Q: The target is a histidine kinase from Rhizobium, possibly a single domain of it: MQFSVEAAPMEPSEPAIAERRALIDHLRAVIANLAHGLAADGQLELVPLMLEINEVLRDLTDEISHADAAYSDEIIAGTVRLIRTSHALLDDEVIAQTIH

The starting binder is a nanobody, numbered sequentially along its chain: QVQLVESGGGLVQAGGSLRLSCVVSGSEEGVDAIGWYRQAPGKQRELVAAIFFAGRTSYVDSVKGRFTISKDNAKKTVYLQMNSLKPEDTADYFCNLVRLGDGFESVWGQGTQVTVSS

This is the structural model for those sequences.
Amino acid sequence: MQFSVEAAPMEPSEPAIAERRALIDHLRAVIANLAHGLAADGQLELVPLMLEINEVLRDLTDEISHADAAYSDEIIAGTVRLIRTSHALLDDEVIAQTIH
Amino acid sequence: QVQLVESGGGLVQAGGSLRLSCVVSGSEEGVDAIGWYRQAPGKQRELVAAIFFAGRTSYVDSVKGRFTISKDNAKKTVYLQMNSLKPEDTADYFCNLVRLGDGFESVWGQGTQVTVSS
Repeated sequence: MQFSVEAAPMEPSEPAIAERRALIDHLRAVIANLAHGLAADGQLELVPLMLEINEVLRDLTDEISHADAAYSDEIIAGTVRLIRTSHALLDDEVIAQTIH
Repeated sequence: QVQLVESGGGLVQAGGSLRLSCVVSGSEEGVDAIGWYRQAPGKQRELVAAIFFAGRTSYVDSVKGRFTISKDNAKKTVYLQMNSLKPEDTADYFCNLVRLGDGFESVWGQGTQVTVSS
């Protein structure tokens, strides 16, 4: 037993990468729906900022999907915090989507 | 509950500089973006610059190279450094905070006026 050496993981597995991408894609869809709802409610001023959050997530998708434990804490911590703080929105829809 | 207070506005001649501050008080956990907006008389409030999770930033084209958004986590403050100011930058400037926690939340400050004289 051991144990050992995988204690310093270098890269996530292909299934884990795919799962992270699906999670980020789902979050981006939720944010797009929120932006649409804000527009319908007449809060048009907030739509550009929501769309920029969506663009930032898109730009970071590959980086987050391939991140390992040795990666920069700032990028990983910021993204984990976003996913955690959006967890109520993600749980309702991600569970429905990840079966795919 | 989160509150935002802007400061640093004032009267400045064209070509001059100002630094705006947006002080965040209360719980700032889970902040996903902070944006600086401006509203000129008779116009809609528009996004000017934003700082996002993971430190990413964005700017509208009209201010790129002249304005810089940054933050100081120890002071819970987001700055907008405005250089090479032009009369068309005259507006009321507001910061806005967005987070997606258990639902969408958006908070506005009360604004700080910037007037650029020619």

All structures and outcomes here are computed predictions, not measurements.

The first mutant has tyrosine in place of the binder's Phe53, a CDR2 residue resting on the target's Val56, Leu57, Thr79 and Leu82. Is it true, as my colleague thinks, that its predicted binding is weaker than the starting design's?

A: Yes, predicted binding is far weaker, and no reliable pose emerges. The added hydroxyl may be hard to bury in this largely hydrophobic patch. The starting design remains the incumbent.

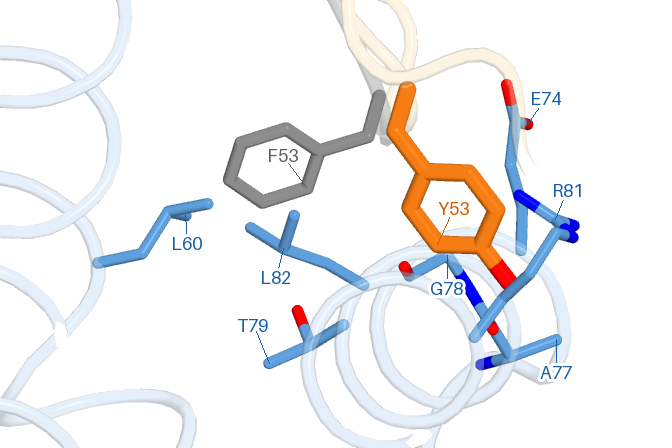
Tyrosine (orange) in place of Phe53 (gray), laid onto the earlier pose, with target residues including Thr79 and Leu82 in blue. Each close-up shows one of several predicted models, with close polar atoms joined by dashes; the text goes by what most predictions agree on, which may be fewer bonds.

Q: Phe104 in CDR3 lies against the target's Leu34, Leu38, Leu46 and Met50. How would you characterise tyrosine in its place?

A: Predicted binding improves greatly, and this mutant becomes the incumbent. The pose shifts, with Tyr104 hydrogen-bonding to the target's Glu45 and packing against Thr85 and Leu89, while framework Tyr37 loses its hold on Glu45. A ring that both packs and donates a hydrogen bond probably suits this mixed surface, though the wider rearrangement may contribute.

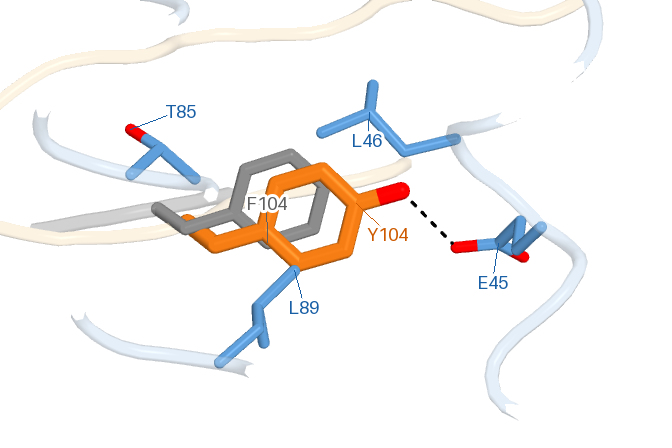
Tyrosine in place of Phe104, with the old binder laid onto the new pose, near target Glu45, Thr85 and Leu89.

Q: Ala54 in CDR2 now nestles against the target's Tyr71, Glu74 and Ile75. Would the mutant with glycine in its place be predicted to bind less well than the incumbent?

A: Yes, far less well, by prediction. Glycine only grazes those residues, suggesting that the methyl group fills a useful space. The loop may also become floppier.

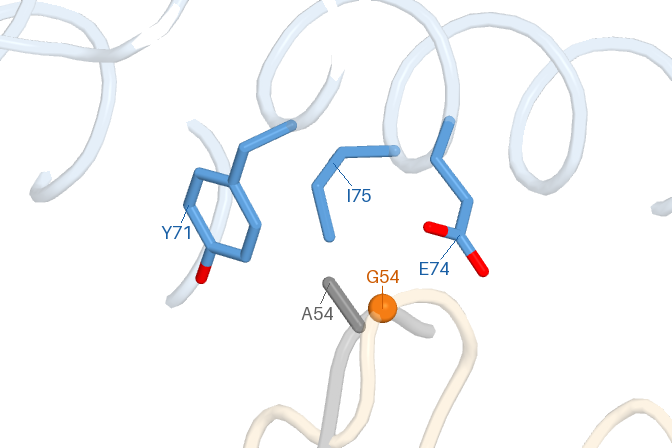
Glycine in place of Ala54, beside target Tyr71, Glu74 and Ile75.

Q: Would one anticipate lower predicted affinity with methionine in place of Ala54, facing those same three residues?

A: Yes, predicted affinity is much lower, without a dependable pose. Taken with glycine, this suggests a niche with room for a methyl group and little more.

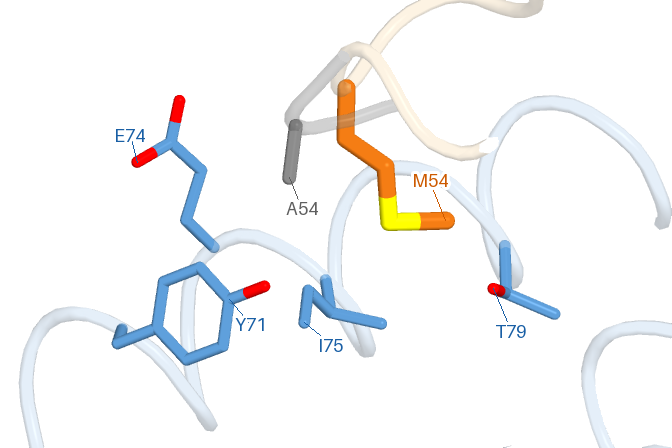
Methionine in place of Ala54, near target Tyr71, Glu74, Ile75 and Thr79.

Q: Ser58 in CDR2 hydrogen-bonds to the target's Glu52. Is the effect of arginine in its place positive, negative or null?

A: Strongly negative for predicted affinity. Despite its complementary charge, arginine hardly reaches Glu52. The pose shifts, and the binder's Asp32 loses a salt bridge to the target's Arg81, though its Arg56 gains one to the target's Asp59. Arginine is probably too long to replace serine's close hydrogen bond.

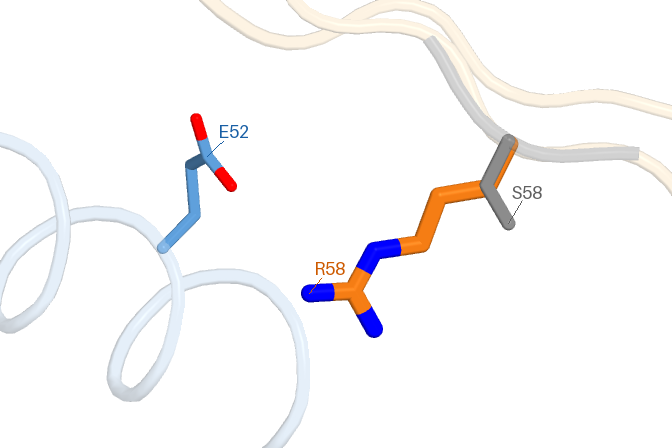
Arginine in place of Ser58, with the old binder laid onto the new pose, near target Glu52.

Q: Ser106 in CDR3 hydrogen-bonds to the target's Glu45. Does proline in its place strengthen the binder's modelled hold?

A: No, the modelled hold is much weaker, and the pose is uncertain. Proline has neither a hydroxyl nor a backbone NH to donate, and it may distort the loop.

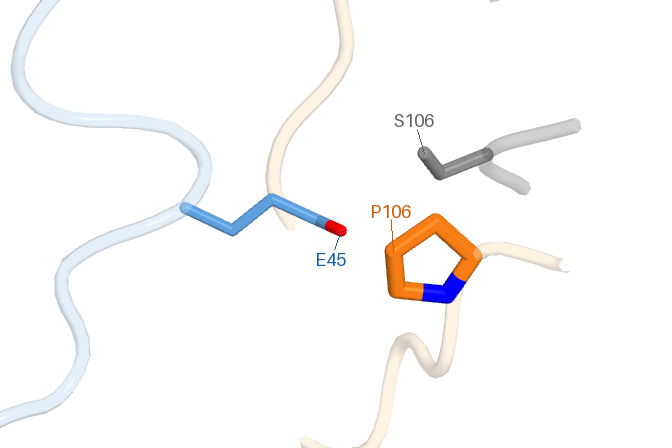
Proline in place of Ser106, laid onto the earlier pose, near target Glu45.

Q: In the incumbent, Phe53 contacts the target's Ile53, Ile75, Gly78 and Thr79. My colleague thinks isoleucine in place of Phe53 makes predicted binding poorer. Is that so?

A: Yes, the prediction is far poorer. Isoleucine keeps the other contacts but loses Thr79. A flat ring probably covers the helix around the target's Gly78 better than a branched chain does. With the earlier tyrosine result, this points to a preference for a purely nonpolar ring.

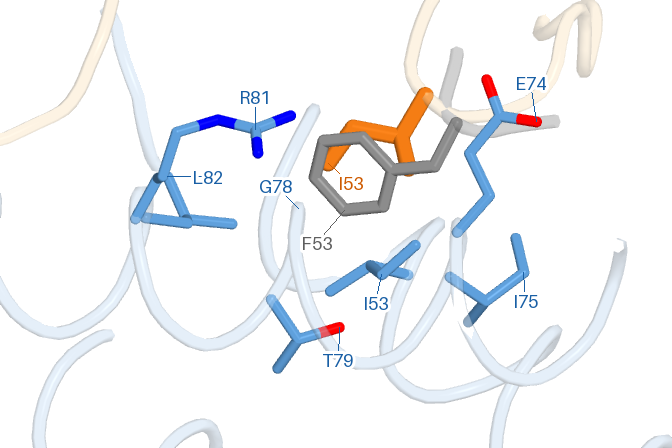
Isoleucine in place of Phe53, among target residues including Ile53, Ile75, Gly78 and Thr79.

Q: Ala33 in CDR1 touches the target's Leu49. Characterise the outcome of valine in its place.

A: Predicted binding is severely impaired, and no trustworthy pose is found. Valine's extra methyl groups may crowd the interface or the binder's own loops.

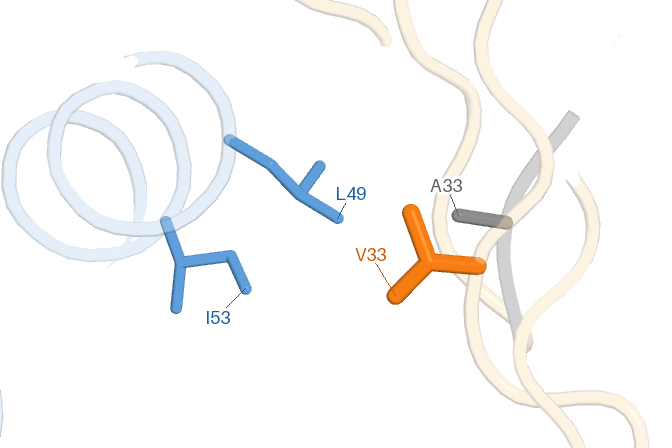
Valine in place of Ala33, near target Leu49 and Ile53.

Q: Asp32 in CDR1 forms a salt bridge with the target's Arg81. Would the mutant with glycine in its place be expected to bind less well?

A: Yes, it is predicted to bind far less well, with no convincing placement. Glycine removes the charge that pairs with Arg81 and may loosen CDR1.

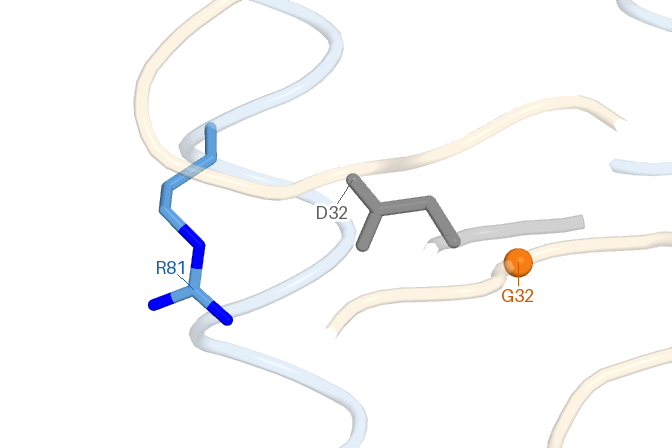
Glycine in place of Asp32, near target Arg81.

Q: Leu100 in CDR3 sits among the target's Leu46, Arg81, Leu82 and Thr85. Should one anticipate a drop in predicted affinity with glutamine in its place?

A: Yes, a large drop is predicted, and the pose is unresolved. Glutamine is similar in size, but burying its polar amide between the target's leucines is probably costly.

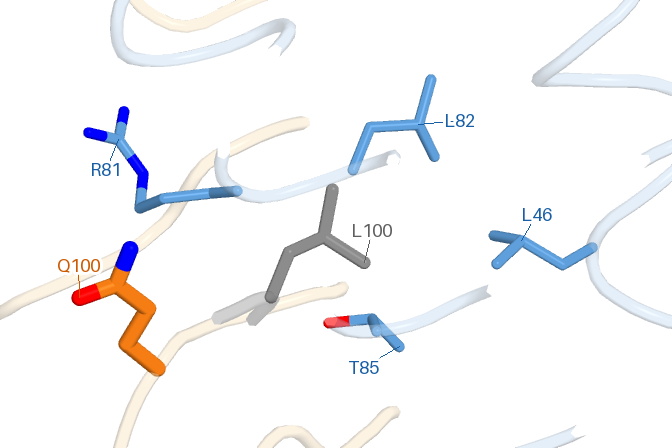
Glutamine in place of Leu100, laid onto the earlier pose, among target Leu46, Arg81, Leu82 and Thr85.

Q: Take lysine in place of Ser106, whose partner is the target's Glu45. Is the effect positive, negative or null?

A: The computed effect on affinity is sharply negative, with no reliable pose. Lysine could in principle pair with glutamate, but may be too long for the spot serine occupies.

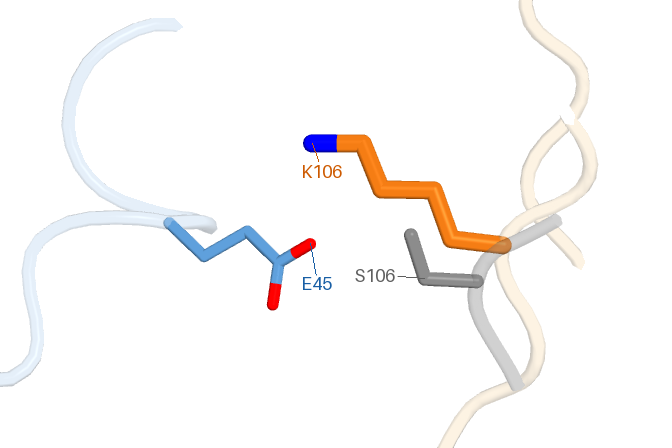
Lysine in place of Ser106, near target Glu45.

Q: Phe52 in CDR2 leans on the target's Ile53 and Val56. Does leucine in its place strengthen predicted binding?

A: No, predicted binding falls steeply, and the mutant cannot be placed with confidence. Leucine stays hydrophobic but probably lacks the ring's reach and shape.

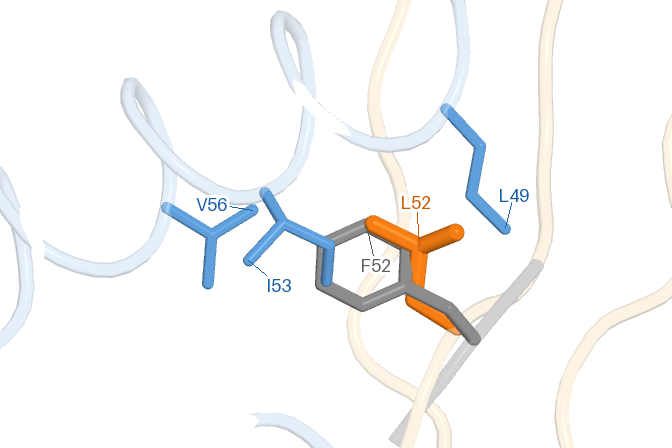
Leucine in place of Phe52, near target Leu49, Ile53 and Val56.

Q: My colleague thinks predicted binding suffers with valine in place of Ser106, the hydrogen-bond partner of the target's Glu45. Do you agree?

A: Yes, predicted binding is far poorer, again without a credible pose. Valine is compact but has no hydroxyl. Proline, lysine and valine together suggest that this position needs both small size and a hydrogen-bond donor.

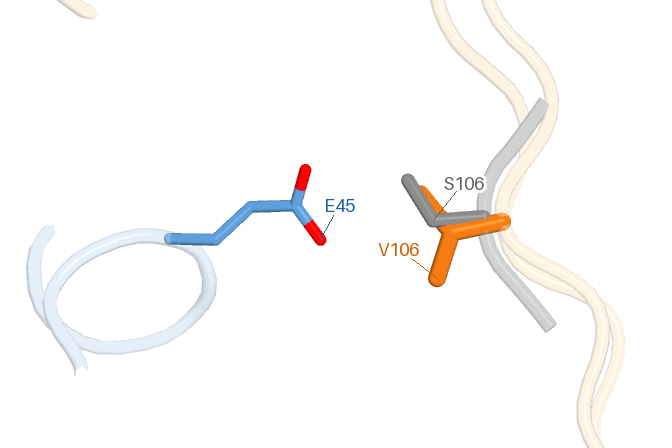
Valine in place of Ser106, laid onto the earlier pose, near target Glu45.

Q: Gly101 in CDR3 makes backbone hydrogen bonds to the target's Arg81 backbone and to Thr85. What is the outcome of leucine in its place?

A: Modelled binding is greatly impaired, and the pose is doubtful. Having no side chain probably lets the loop bend and approach the helix closely enough for those bonds.

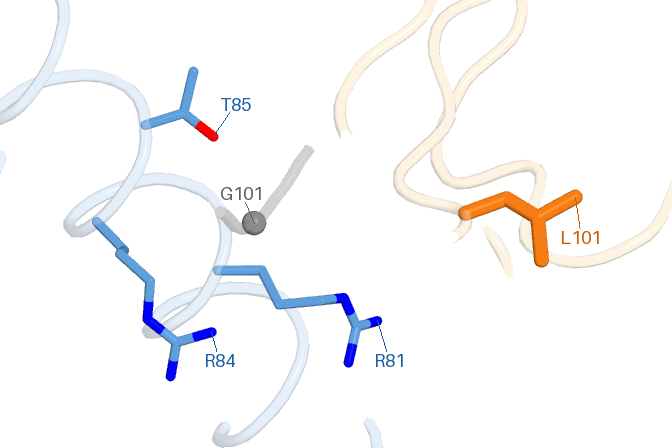
Leucine in place of Gly101, laid onto the earlier pose, near target Arg81, Arg84 and Thr85.

Q: Would the mutant with tryptophan in place of Phe52, which meets the target's Ile53 and Val56, be expected to bind less well than the incumbent?

A: Yes, it is predicted to bind much less well. Tryptophan keeps both contacts and adds the target's Leu49 and Glu52, but the binder's Phe53 loses the target's Thr79, and its Arg56 loses a salt bridge to the target's Glu63. The contacts alone do not explain so large a drop. Given the leucine result, phenylalanine may simply have the size and shape that fit.

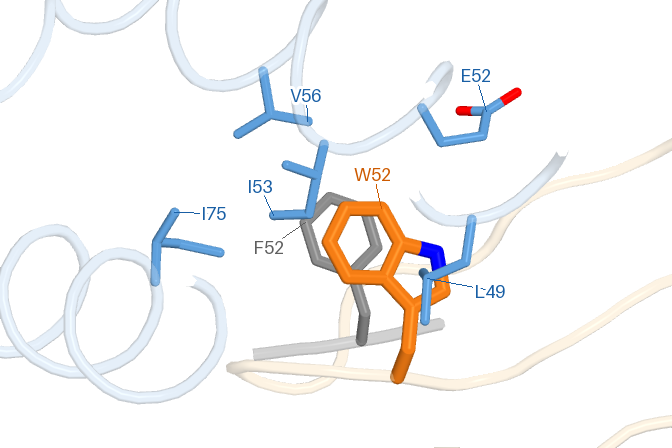
Tryptophan in place of Phe52, near target Leu49, Glu52, Ile53 and Val56.

Q: Arg56 in CDR2 lies along the target's Leu60 and Ile75, forms a salt bridge with Glu63 and hydrogen-bonds to Tyr71. Would one anticipate lower predicted affinity with leucine in its place?

A: No, predicted affinity is higher, and this mutant becomes the incumbent. Leucine gives up both polar bonds and packs against the target's Val56 and Ile75. Nearby, the binder's Phe52 trades the target's Val56 for Leu49 and Glu52. A compact hydrophobic side chain probably suits this patch better than a long, flexible, charged one whose bonds compete with water.

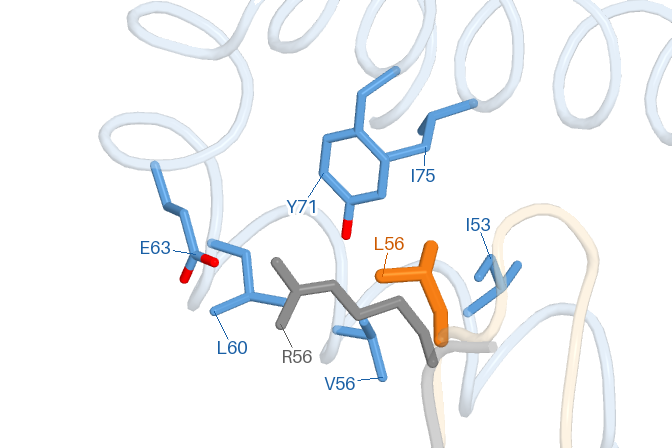
Leucine in place of Arg56, among target Val56, Leu60, Glu63, Tyr71 and Ile75.

Q: Which design is best overall?

A: The one carrying two swaps, tyrosine in place of Phe104 and leucine in place of Arg56. Its interface is confidently modelled, and it is predicted to bind far better than the starting design.

Its sequence is: QVQLVESGGGLVQAGGSLRLSCVVSGSEEGVDAIGWYRQAPGKQRELVAAIFFAGLTSYVDSVKGRFTISKDNAKKTVYLQMNSLKPEDTADYFCNLVRLGDGYESVWGQGTQVTVSS

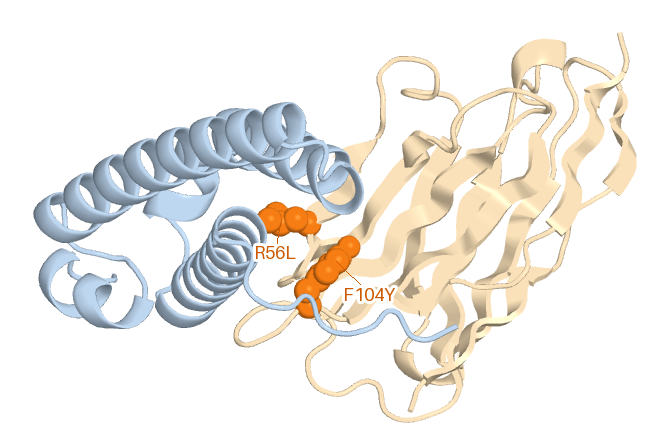
The final complex, with the target pale blue, the binder pale orange and the changed side chains as orange spheres.

Q: What does this target want from a binder?

A: The predictions favor closely fitted hydrophobic side chains against its helices. In the binder's CDR2, that means phenylalanines at 52 and 53 around the target's Ile53, alanine at 54 beside the target's Tyr71, and leucine at 56 on the target's Val56 and Ile75. In CDR3, Leu100 sits between the target's Leu46 and Leu82.

They also favor well-placed polar partners. The target's Glu45 takes hydrogen bonds from the binder's Tyr104, Ser106 and Trp108, and its Glu52 takes one from Ser58. Its Arg81 and Arg84 pair with the binder's Asp32 and Asp102, although Asp102 and Trp108 are untested by swaps.

In the binder, the predictions argue against adding bulk at Ala33, Ala54 or Gly101, trimming Asp32 or Ala54 to glycine, resizing the phenylalanines, or adding polar groups at Phe53 or Leu100. They also disfavor trading Ser58 or Ser106 for long, positively charged residues, even with a target glutamate next door.